# A helical minibinder at the surface of sigma-24

The target is RNA polymerase subunit sigma-24 from Eubacteriales, possibly a single domain of it: MNDLPNAEEIYLRYITEYDDRDLEALLYAYRDGLYLFLLSYVKNEEDAEELMVDTFAKLAVDKPDFEKRRNGSFKSWLYAIARNNALMHIRRHKMDPVPLYEEMVSDADTPVSALLEDEQNKILYKALSRLKADYRRPLILLYIEGLTHEEIARAMGLRLRQVYNLTDRGKKALKKILEGMGIDDAVY

The starting binder has 66 residues: MTPEQRREPVARFLDSAAEKARRNGEVFPDDLDDLPPARRAELDRQVEAYLPAFDALYDLWKGRRR

Predicted complex (target, then binder):
């Protein structure tokens, strides 16, 4: 679980005091999760790396205000920014949206698995990588990042009912994939 | 970063500026020389701040510093 308990406080201090160490702490806390999430939008690792870095670089330049009441949790707000950057990247390059039956699964076995420290998370990510993108994206936020459905809705620009439908259907598909891998207990 | 490597990050930054302008109901011209001088100066300043920030953060991601 890639969470920094005081990330909101660190960010608010960063935009007031301009201490680069605060931005670095945020990068280290979220870089792996953001990279994984962005890889579900783009088809190569270099683009996902650059979009992840771009998200933080824009924070450094723009220093947008954050208000929990307006923006939700810091993590959901950060993921919304990253998602918007990915969507702009896709539009700029005139690439087809990542297909629902996408082929990016093969890249997840090596580099992203090495980023995950927990053996259960490695297995979970492998199973998630075999899902359609529409299921994979909200389930990454749910299981890897620990977001609530409300936070996922904010991060992805979806209605709460859509998130419940996608996660319910996605959990059923994930269970079948885990059973096919020889894992009968889908703990998460 | 090489000059070629800088093209993509600058393009991403300009896309974000154009999207922000669109959301505010403002025109973001294809030719930046058509921007009012004060807005062009602000954009230039933002790009100049963005590139070093991107480079430093990219080095941290890769675990390299020079």

The site is a helical surface of the target. The binder's first helix lies against target Lys58, Val61, Met88 and Arg92, while its second crosses the acidic and hydrophobic stretch from target Glu49 to Ala57 and reaches Leu23 and Leu27. All structures and outcomes here are computed, and none reflects a measured affinity. Each mutant carries several swaps in the binder and is compared with the running best, initially the starting design.

## The edge at target Val61 and Asp62

The first mutant combines F13Y and R39Q. Binder Phe13 rests on target Val61, and Arg39 makes no lasting contact. The variant is predicted to bind more avidly than the starting design, and both swaps are carried forward. Tyr13 keeps Val61, adds target Lys58 and hydrogen-bonds to target Asp62. Since Gln39 stays clear of the target, the new hydroxyl is the likelier cause.

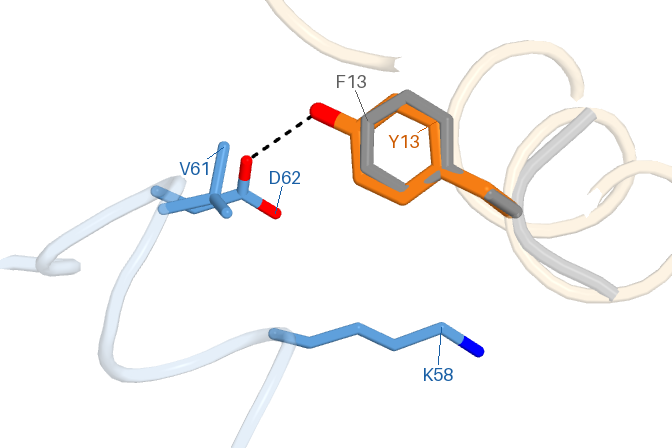
F13Y beside target Lys58, Val61 and Asp62, with the old side chain gray, the new one orange and target residues blue. Here and below, any dashes link polar atoms that lie close in one sampled model; a bond that most other predictions lack is treated as absent in the text.

Next, V10A shortens a side chain with no regular target partner, and Y13F removes the hydroxyl bonded to target Asp62. Our model suggests that the pair hinders recognition, so neither is kept. Phe13 only grazes target Lys58 and Val61, and binder Ala11, Ser16 and Gln46 also lose contacts. The hydroxyl may help seat the ring, although Ala10 could contribute to the loss.

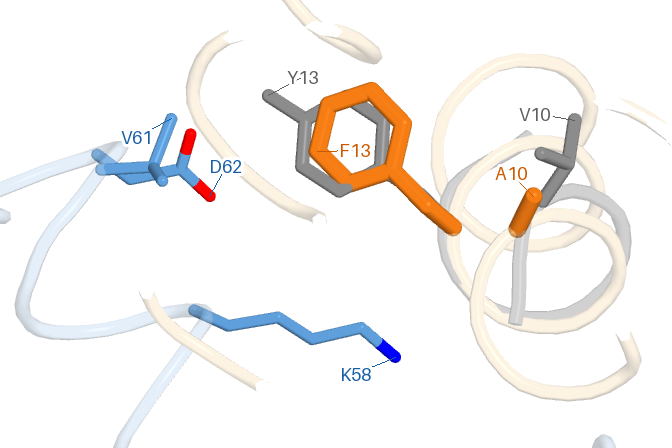
Y13F and V10A, with target Lys58, Val61 and Asp62.

## The charged patch around target Glu50 and Arg92

R12L, D15S, F54I and Y58A span both helices. Binder Arg12 forms salt bridges with target Glu50 and Asp54, and Asp15 with target Arg92. Phe54 covers the target from Glu50 to Ala57, while Tyr58 meets target Glu49 and Val53. Carrying these swaps, the binder is predicted to attach far less firmly, and they are dropped. No reliable placement emerges, plausibly because charge pairing and aromatic surface disappear together.

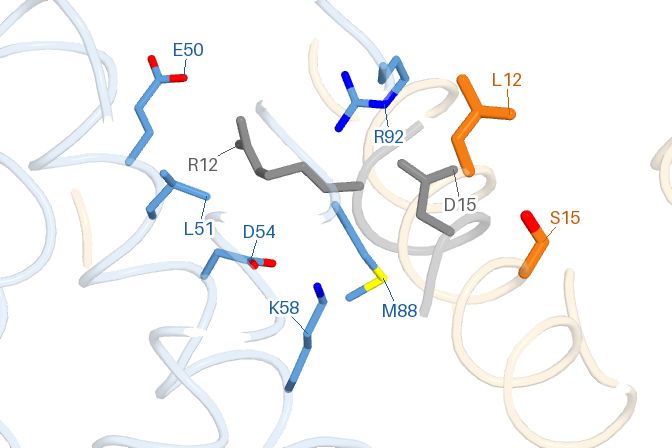
R12L and D15S, with the mutant laid onto the earlier design's pose, near target Glu50, Asp54, Met88 and Arg92.

E8R reverses a charge that pairs with target Arg92 and hydrogen-bonds to His89 and His93. Its companion, Y58L, replaces the ring beside target Glu49 and Val53. For this variant, the modelled interface binds about as well as before, and the running best stays. Arg8 bridges instead to target Asp47 and Glu50, while Leu58 still touches Glu49 and Val53. With both acids and bases within reach, position 8 may trade one set of partners for another.

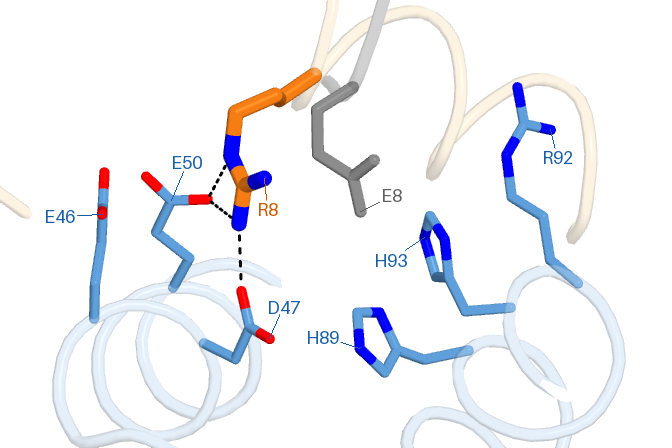
E8R among target Asp47, Glu50, His89, Arg92 and His93.

Another mutant carries R7I, E8Q, D15Y and K62L. Binder Arg7 has no settled partner, Glu8 and Asp15 pair with target Arg92, and Lys62 pairs with target Glu49. The resulting complex is expected to be much looser than with the running best, and the set is discarded. Gln8 merely brushes target Glu50, Tyr15 retains only target Met88, and Leu62 loses contact. Removing salt bridges from both helices probably explains the decline.

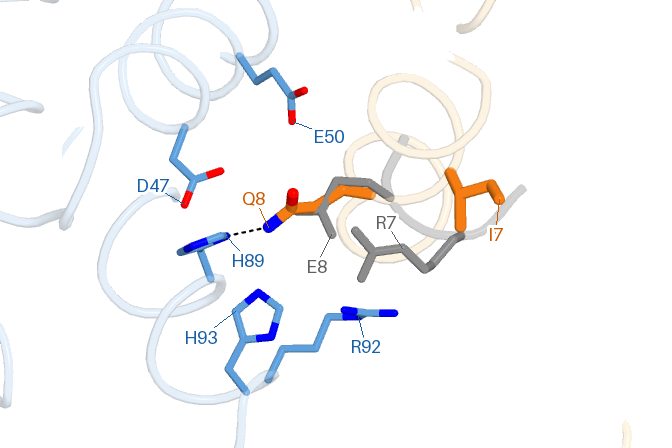
E8Q and R7I, with target Glu50, His89, Arg92 and His93.

## The first helix beside target Asp62 and Met88

Y13F returns, now with E19A. Binder Tyr13 is bonded to target Asp62, and Glu19 leans on target Met88. This variant is predicted to bind less avidly than the running best and is not retained. Phe13 holds only target Val61, and Ala19 scarcely reaches Met88. The same outcome with different companion swaps strengthens the case for the tyrosine hydroxyl, though neither mutant isolates it.

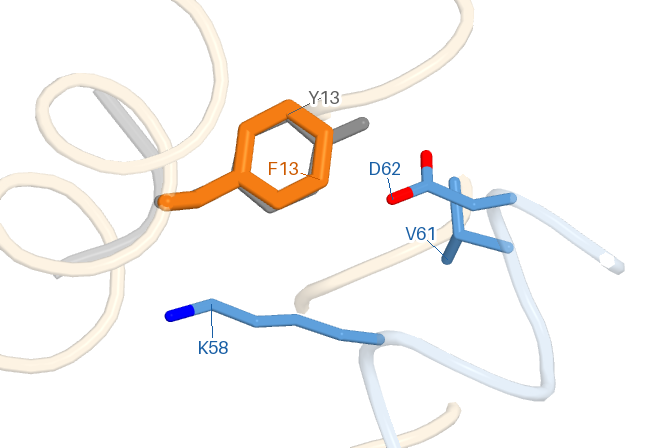
Y13F beside target Lys58, Val61 and Asp62.

## The aromatic face of the second helix

S16V, Y50N, Y58R and W61K come together. Binder Ser16 hydrogen-bonds to target Lys58, Tyr50 to Asp54, and Tyr58 to Glu49. Trp61 lies among target Arg31, Tyr35, Glu49 and Met52. Our model suggests that these swaps severely hinder recognition, and none is kept. The binder cannot be placed with any certainty. Although the new positive charges might suit nearby acids, they presumably cannot replace the broad surfaces of the lost rings.

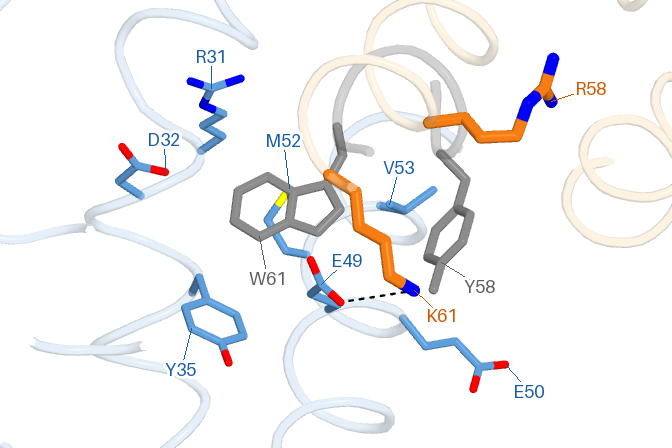
W61K and Y58R, with target Arg31, Tyr35, Glu49, Met52 and Val53.

W61K is also tried with E8Q, F54K and L60F. Besides Trp61's pocket and Glu8's link to target Arg92, this alters Phe54, over target Val53 and Ala57, and Leu60, against target Glu24 and Leu27. With these swaps, the binder is expected to attach far less firmly, so the running best stands. Again the model finds no dependable arrangement. Lysines on the hydrophobic face would be costly to bury, but the blame cannot be apportioned.

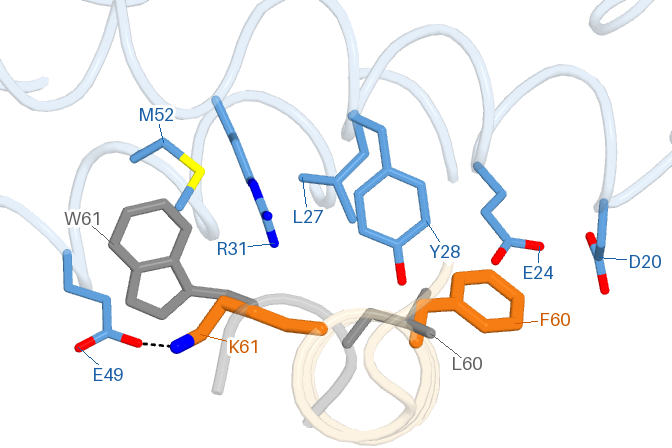
W61K and L60F, with target Glu24, Leu27, Arg31, Glu49 and Met52.

## The margins at target His89 and Val61

E8F and E19M replace the binder glutamates that meet target His89, Arg92 and His93 in one case and Met88 in the other. The interface is predicted to bind worse, and both swaps are dropped. Phe8 spreads over target Glu50, Leu51, Asp54, His89 and Met95, but Met19 holds nothing, and binder Tyr13, Ser16 and Gln46 lose contacts. The ring's new packing apparently fails to offset the lost polar bonds and the disturbance elsewhere.

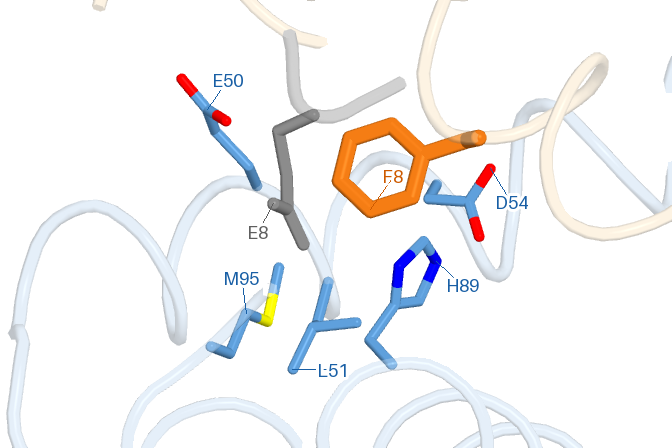
E8F, with the old binder laid onto the new pose, among target Glu50, Leu51, Asp54, His89 and Met95.

Q46Y and A49Y both lie near target Val61, which binder Gln46 rests against and Ala49 just reaches. The complex bearing them is predicted to be far looser than with the running best, and they are set aside. No trustworthy structure of it results, so contacts offer no explanation. The bulky rings may crowd a spot already shared with binder Tyr13.

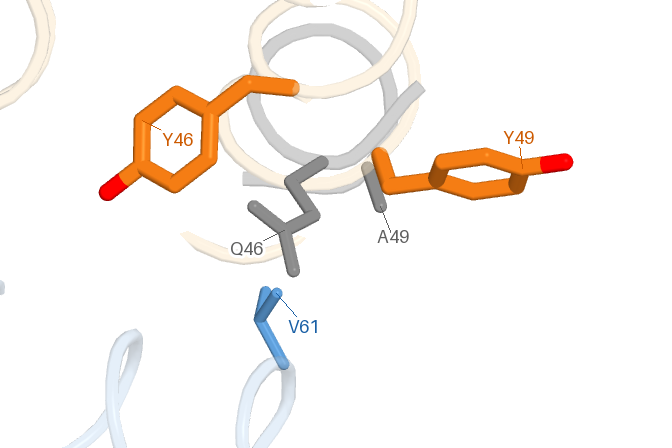
A49Y and Q46Y near target Val61.

## Salt bridges around the rim

V10I enlarges a residue without a consistent target contact, while D15S replaces the aspartate that touches target Met88 and pairs with Arg92. The variant is expected to bind more avidly and becomes the running best, with both swaps. Yet Ser15 only skims those residues, Ile10 gains no partner, and binder Tyr58 loses its hydrogen bond to target Glu49. The contacts do not explain the gain, though Ile10 might improve packing within the binder.

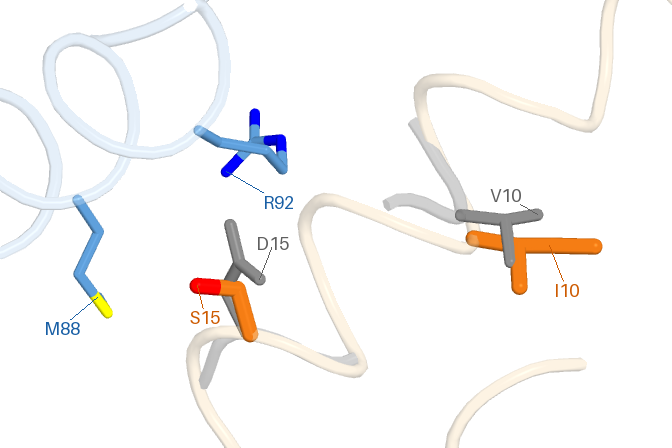
D15S and V10I, with target Met88 and Arg92.

K20I and R65Y each remove a positive charge. Binder Lys20 pairs with target Asp62, and Arg65 pairs with target Glu49 while touching Leu115. Our model suggests that the swaps greatly hinder recognition, and neither is adopted. Ile20 falls out of contact, and Tyr65 keeps only Leu115. The likely cost is the loss of salt bridges at opposite ends of the site.

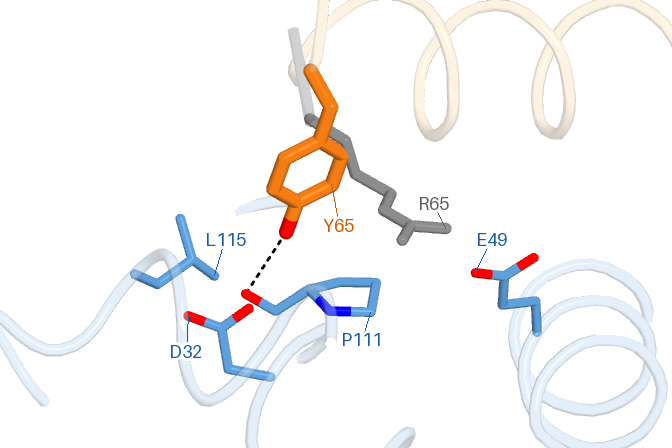
R65Y near target Asp32, Glu49, Pro111 and Leu115.

R12D is paired with L57W. Binder Arg12 bridges to target Glu50 and lies against Asp54, though close to the like-charged Arg92. Leu57 sits among target Leu23, Phe56 and Ala57. Carrying both swaps, the binder is predicted to attach much less firmly, and they are discarded. Asp12 gains a bridge to Arg92 but faces the acids Glu50 and Asp54. Trp57 leaves Ala57 and extends toward target Glu24 and Leu27. Repulsion, excess bulk or both may be responsible.

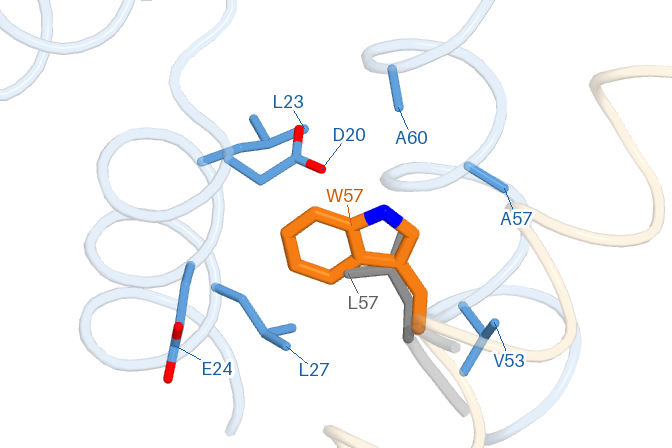
L57W among target Leu23, Glu24, Leu27 and Ala57.

The next mutant combines S15D, K20R, D55Q and A56R. Binder Ser15 lightly touches target Met88 and Arg92, Lys20 pairs with target Asp62, and Asp55 and Ala56 have no lasting partners. The modelled interface binds better, and all four swaps enter the running best. Asp15 restores the Arg92 bridge, Arg20 keeps Asp62, and Gln55 remains free. Arg56 forms salt bridges with target Asp20 and Glu24. Reaching this acidic patch is a plausible source of the gain, particularly as an earlier mutant improved while giving up Asp15.

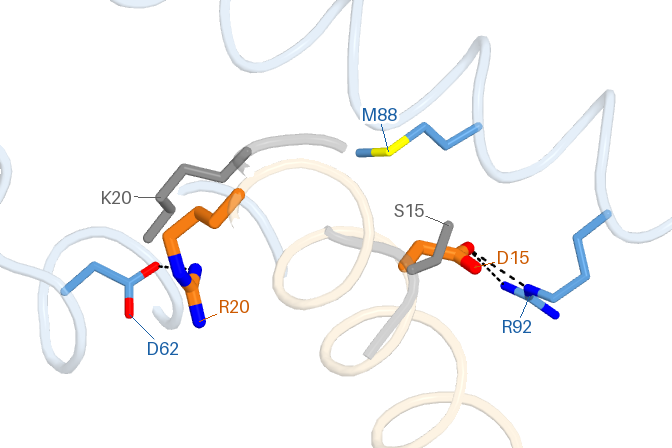
S15D and K20R, with target Asp62, Met88 and Arg92.

## The contacts at target Arg31 and His93

E8Y, S16Y, L60M and W61S are tested together. Binder Glu8 holds target His89, Arg92 and His93, Ser16 bonds to target Lys58, Leu60 meets target Glu24 and Leu27, and Trp61 fills the pocket by target Tyr35 and Met52. The modelled complex is much looser than with the running best, which stays. Met60 preserves its contacts, but Tyr8 makes only glancing ones. Tyr16 bonds to target Asp62, while binder Tyr13 loses that bond. Ser61 hydrogen-bonds to target Arg31 and Glu49, probably poor compensation for the tryptophan's packing.

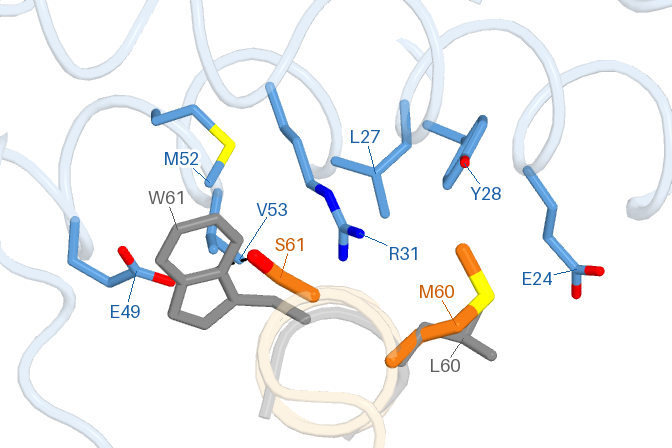
W61S and L60M, with target Glu24, Leu27, Arg31, Glu49 and Met52.

E8L and K62Q neutralize the binder residues paired with target Arg92 and Glu49, respectively. This variant is predicted to bind far less avidly than the running best and is dropped. Leu8 hardly reaches target Glu50 and His93, and Gln62 keeps only a faint contact with Glu49. Charge seems to matter at one or both positions.

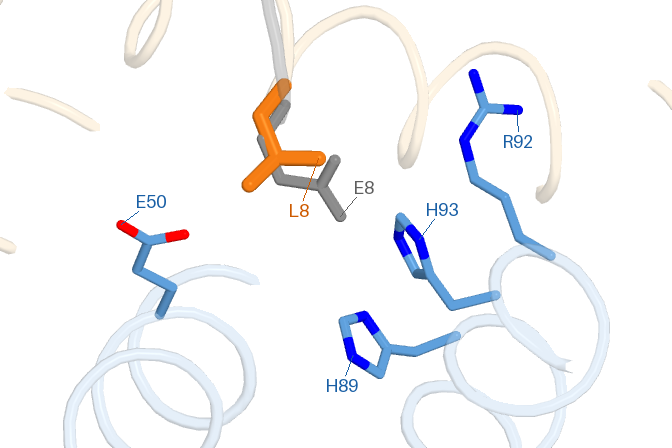
E8L near target Glu50, His89, Arg92 and His93.

E8N shortens and neutralizes the same partner of target Arg92, while R64I replaces an arginine lying against the like-charged target Arg31. Our model suggests that the pair strongly hinders recognition, and it is not kept. Ile64 settles against target Tyr28 and Arg31, but Asn8 disengages, and binder Arg12, Asp15 and Ser16 lose contacts. Any relief of repulsion appears outweighed by loosening along the first helix.

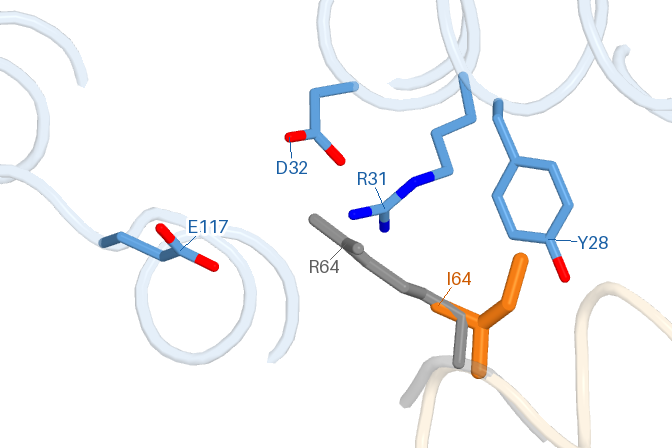
R64I beside target Tyr28, Arg31 and Asp32.

## What the target asks of a binder

The overall best design carries V10I, F13Y, K20R, R39Q, D55Q and A56R. It is predicted to bind far better than the starting design, with a confidently modelled interface.

Its sequence is: MTPEQRREPIARYLDSAAERARRNGEVFPDDLDDLPPAQRAELDRQVEAYLPAFQRLYDLWKGRRR

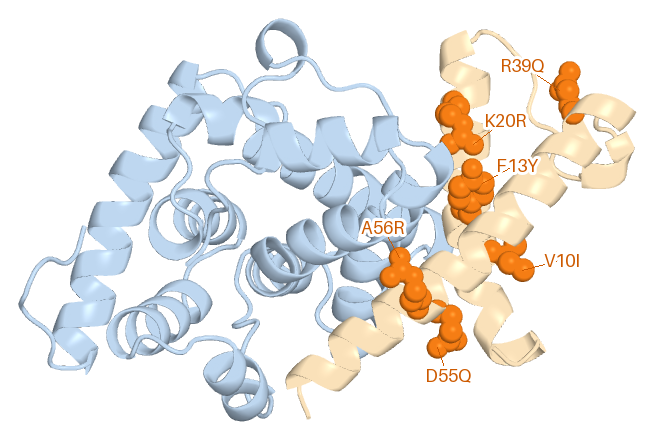
The final complex, with the target pale blue, the binder pale orange and side chains that differ from the start as orange spheres.

The predictions favor a hydrophobic core on the binder's second helix: Tyr50 and Phe54 over target Asp54 and Ala57, Leu57 and Leu60 against target Leu23 and Leu27, and Trp61 by target Tyr35 and Met52. On the first helix, they favor Tyr13, whose ring meets target Val61 and whose hydroxyl reaches Asp62, with Ser16 bonded to target Lys58.

Around this core, they favor matched charges. Basic side chains at binder positions 12, 20, 56 and 62 serve target Glu50, Asp62, the Asp20 and Glu24 patch, and Glu49, respectively. Binder position 8 appears to need a charge: glutamate engages target Arg92 and its neighboring histidines, arginine finds nearby acids, and every mutant with a neutral residue there fares worse. Position 15 accommodates aspartate or serine, and position 58 seems to tolerate leucine.

Because the swaps come in groups, these preferences remain inferences. The predictions argue against replacing the core aromatics with small or charged residues, adding bulk at binder positions 46, 49 and 57, placing an acid at position 12, and stripping several salt bridges at once.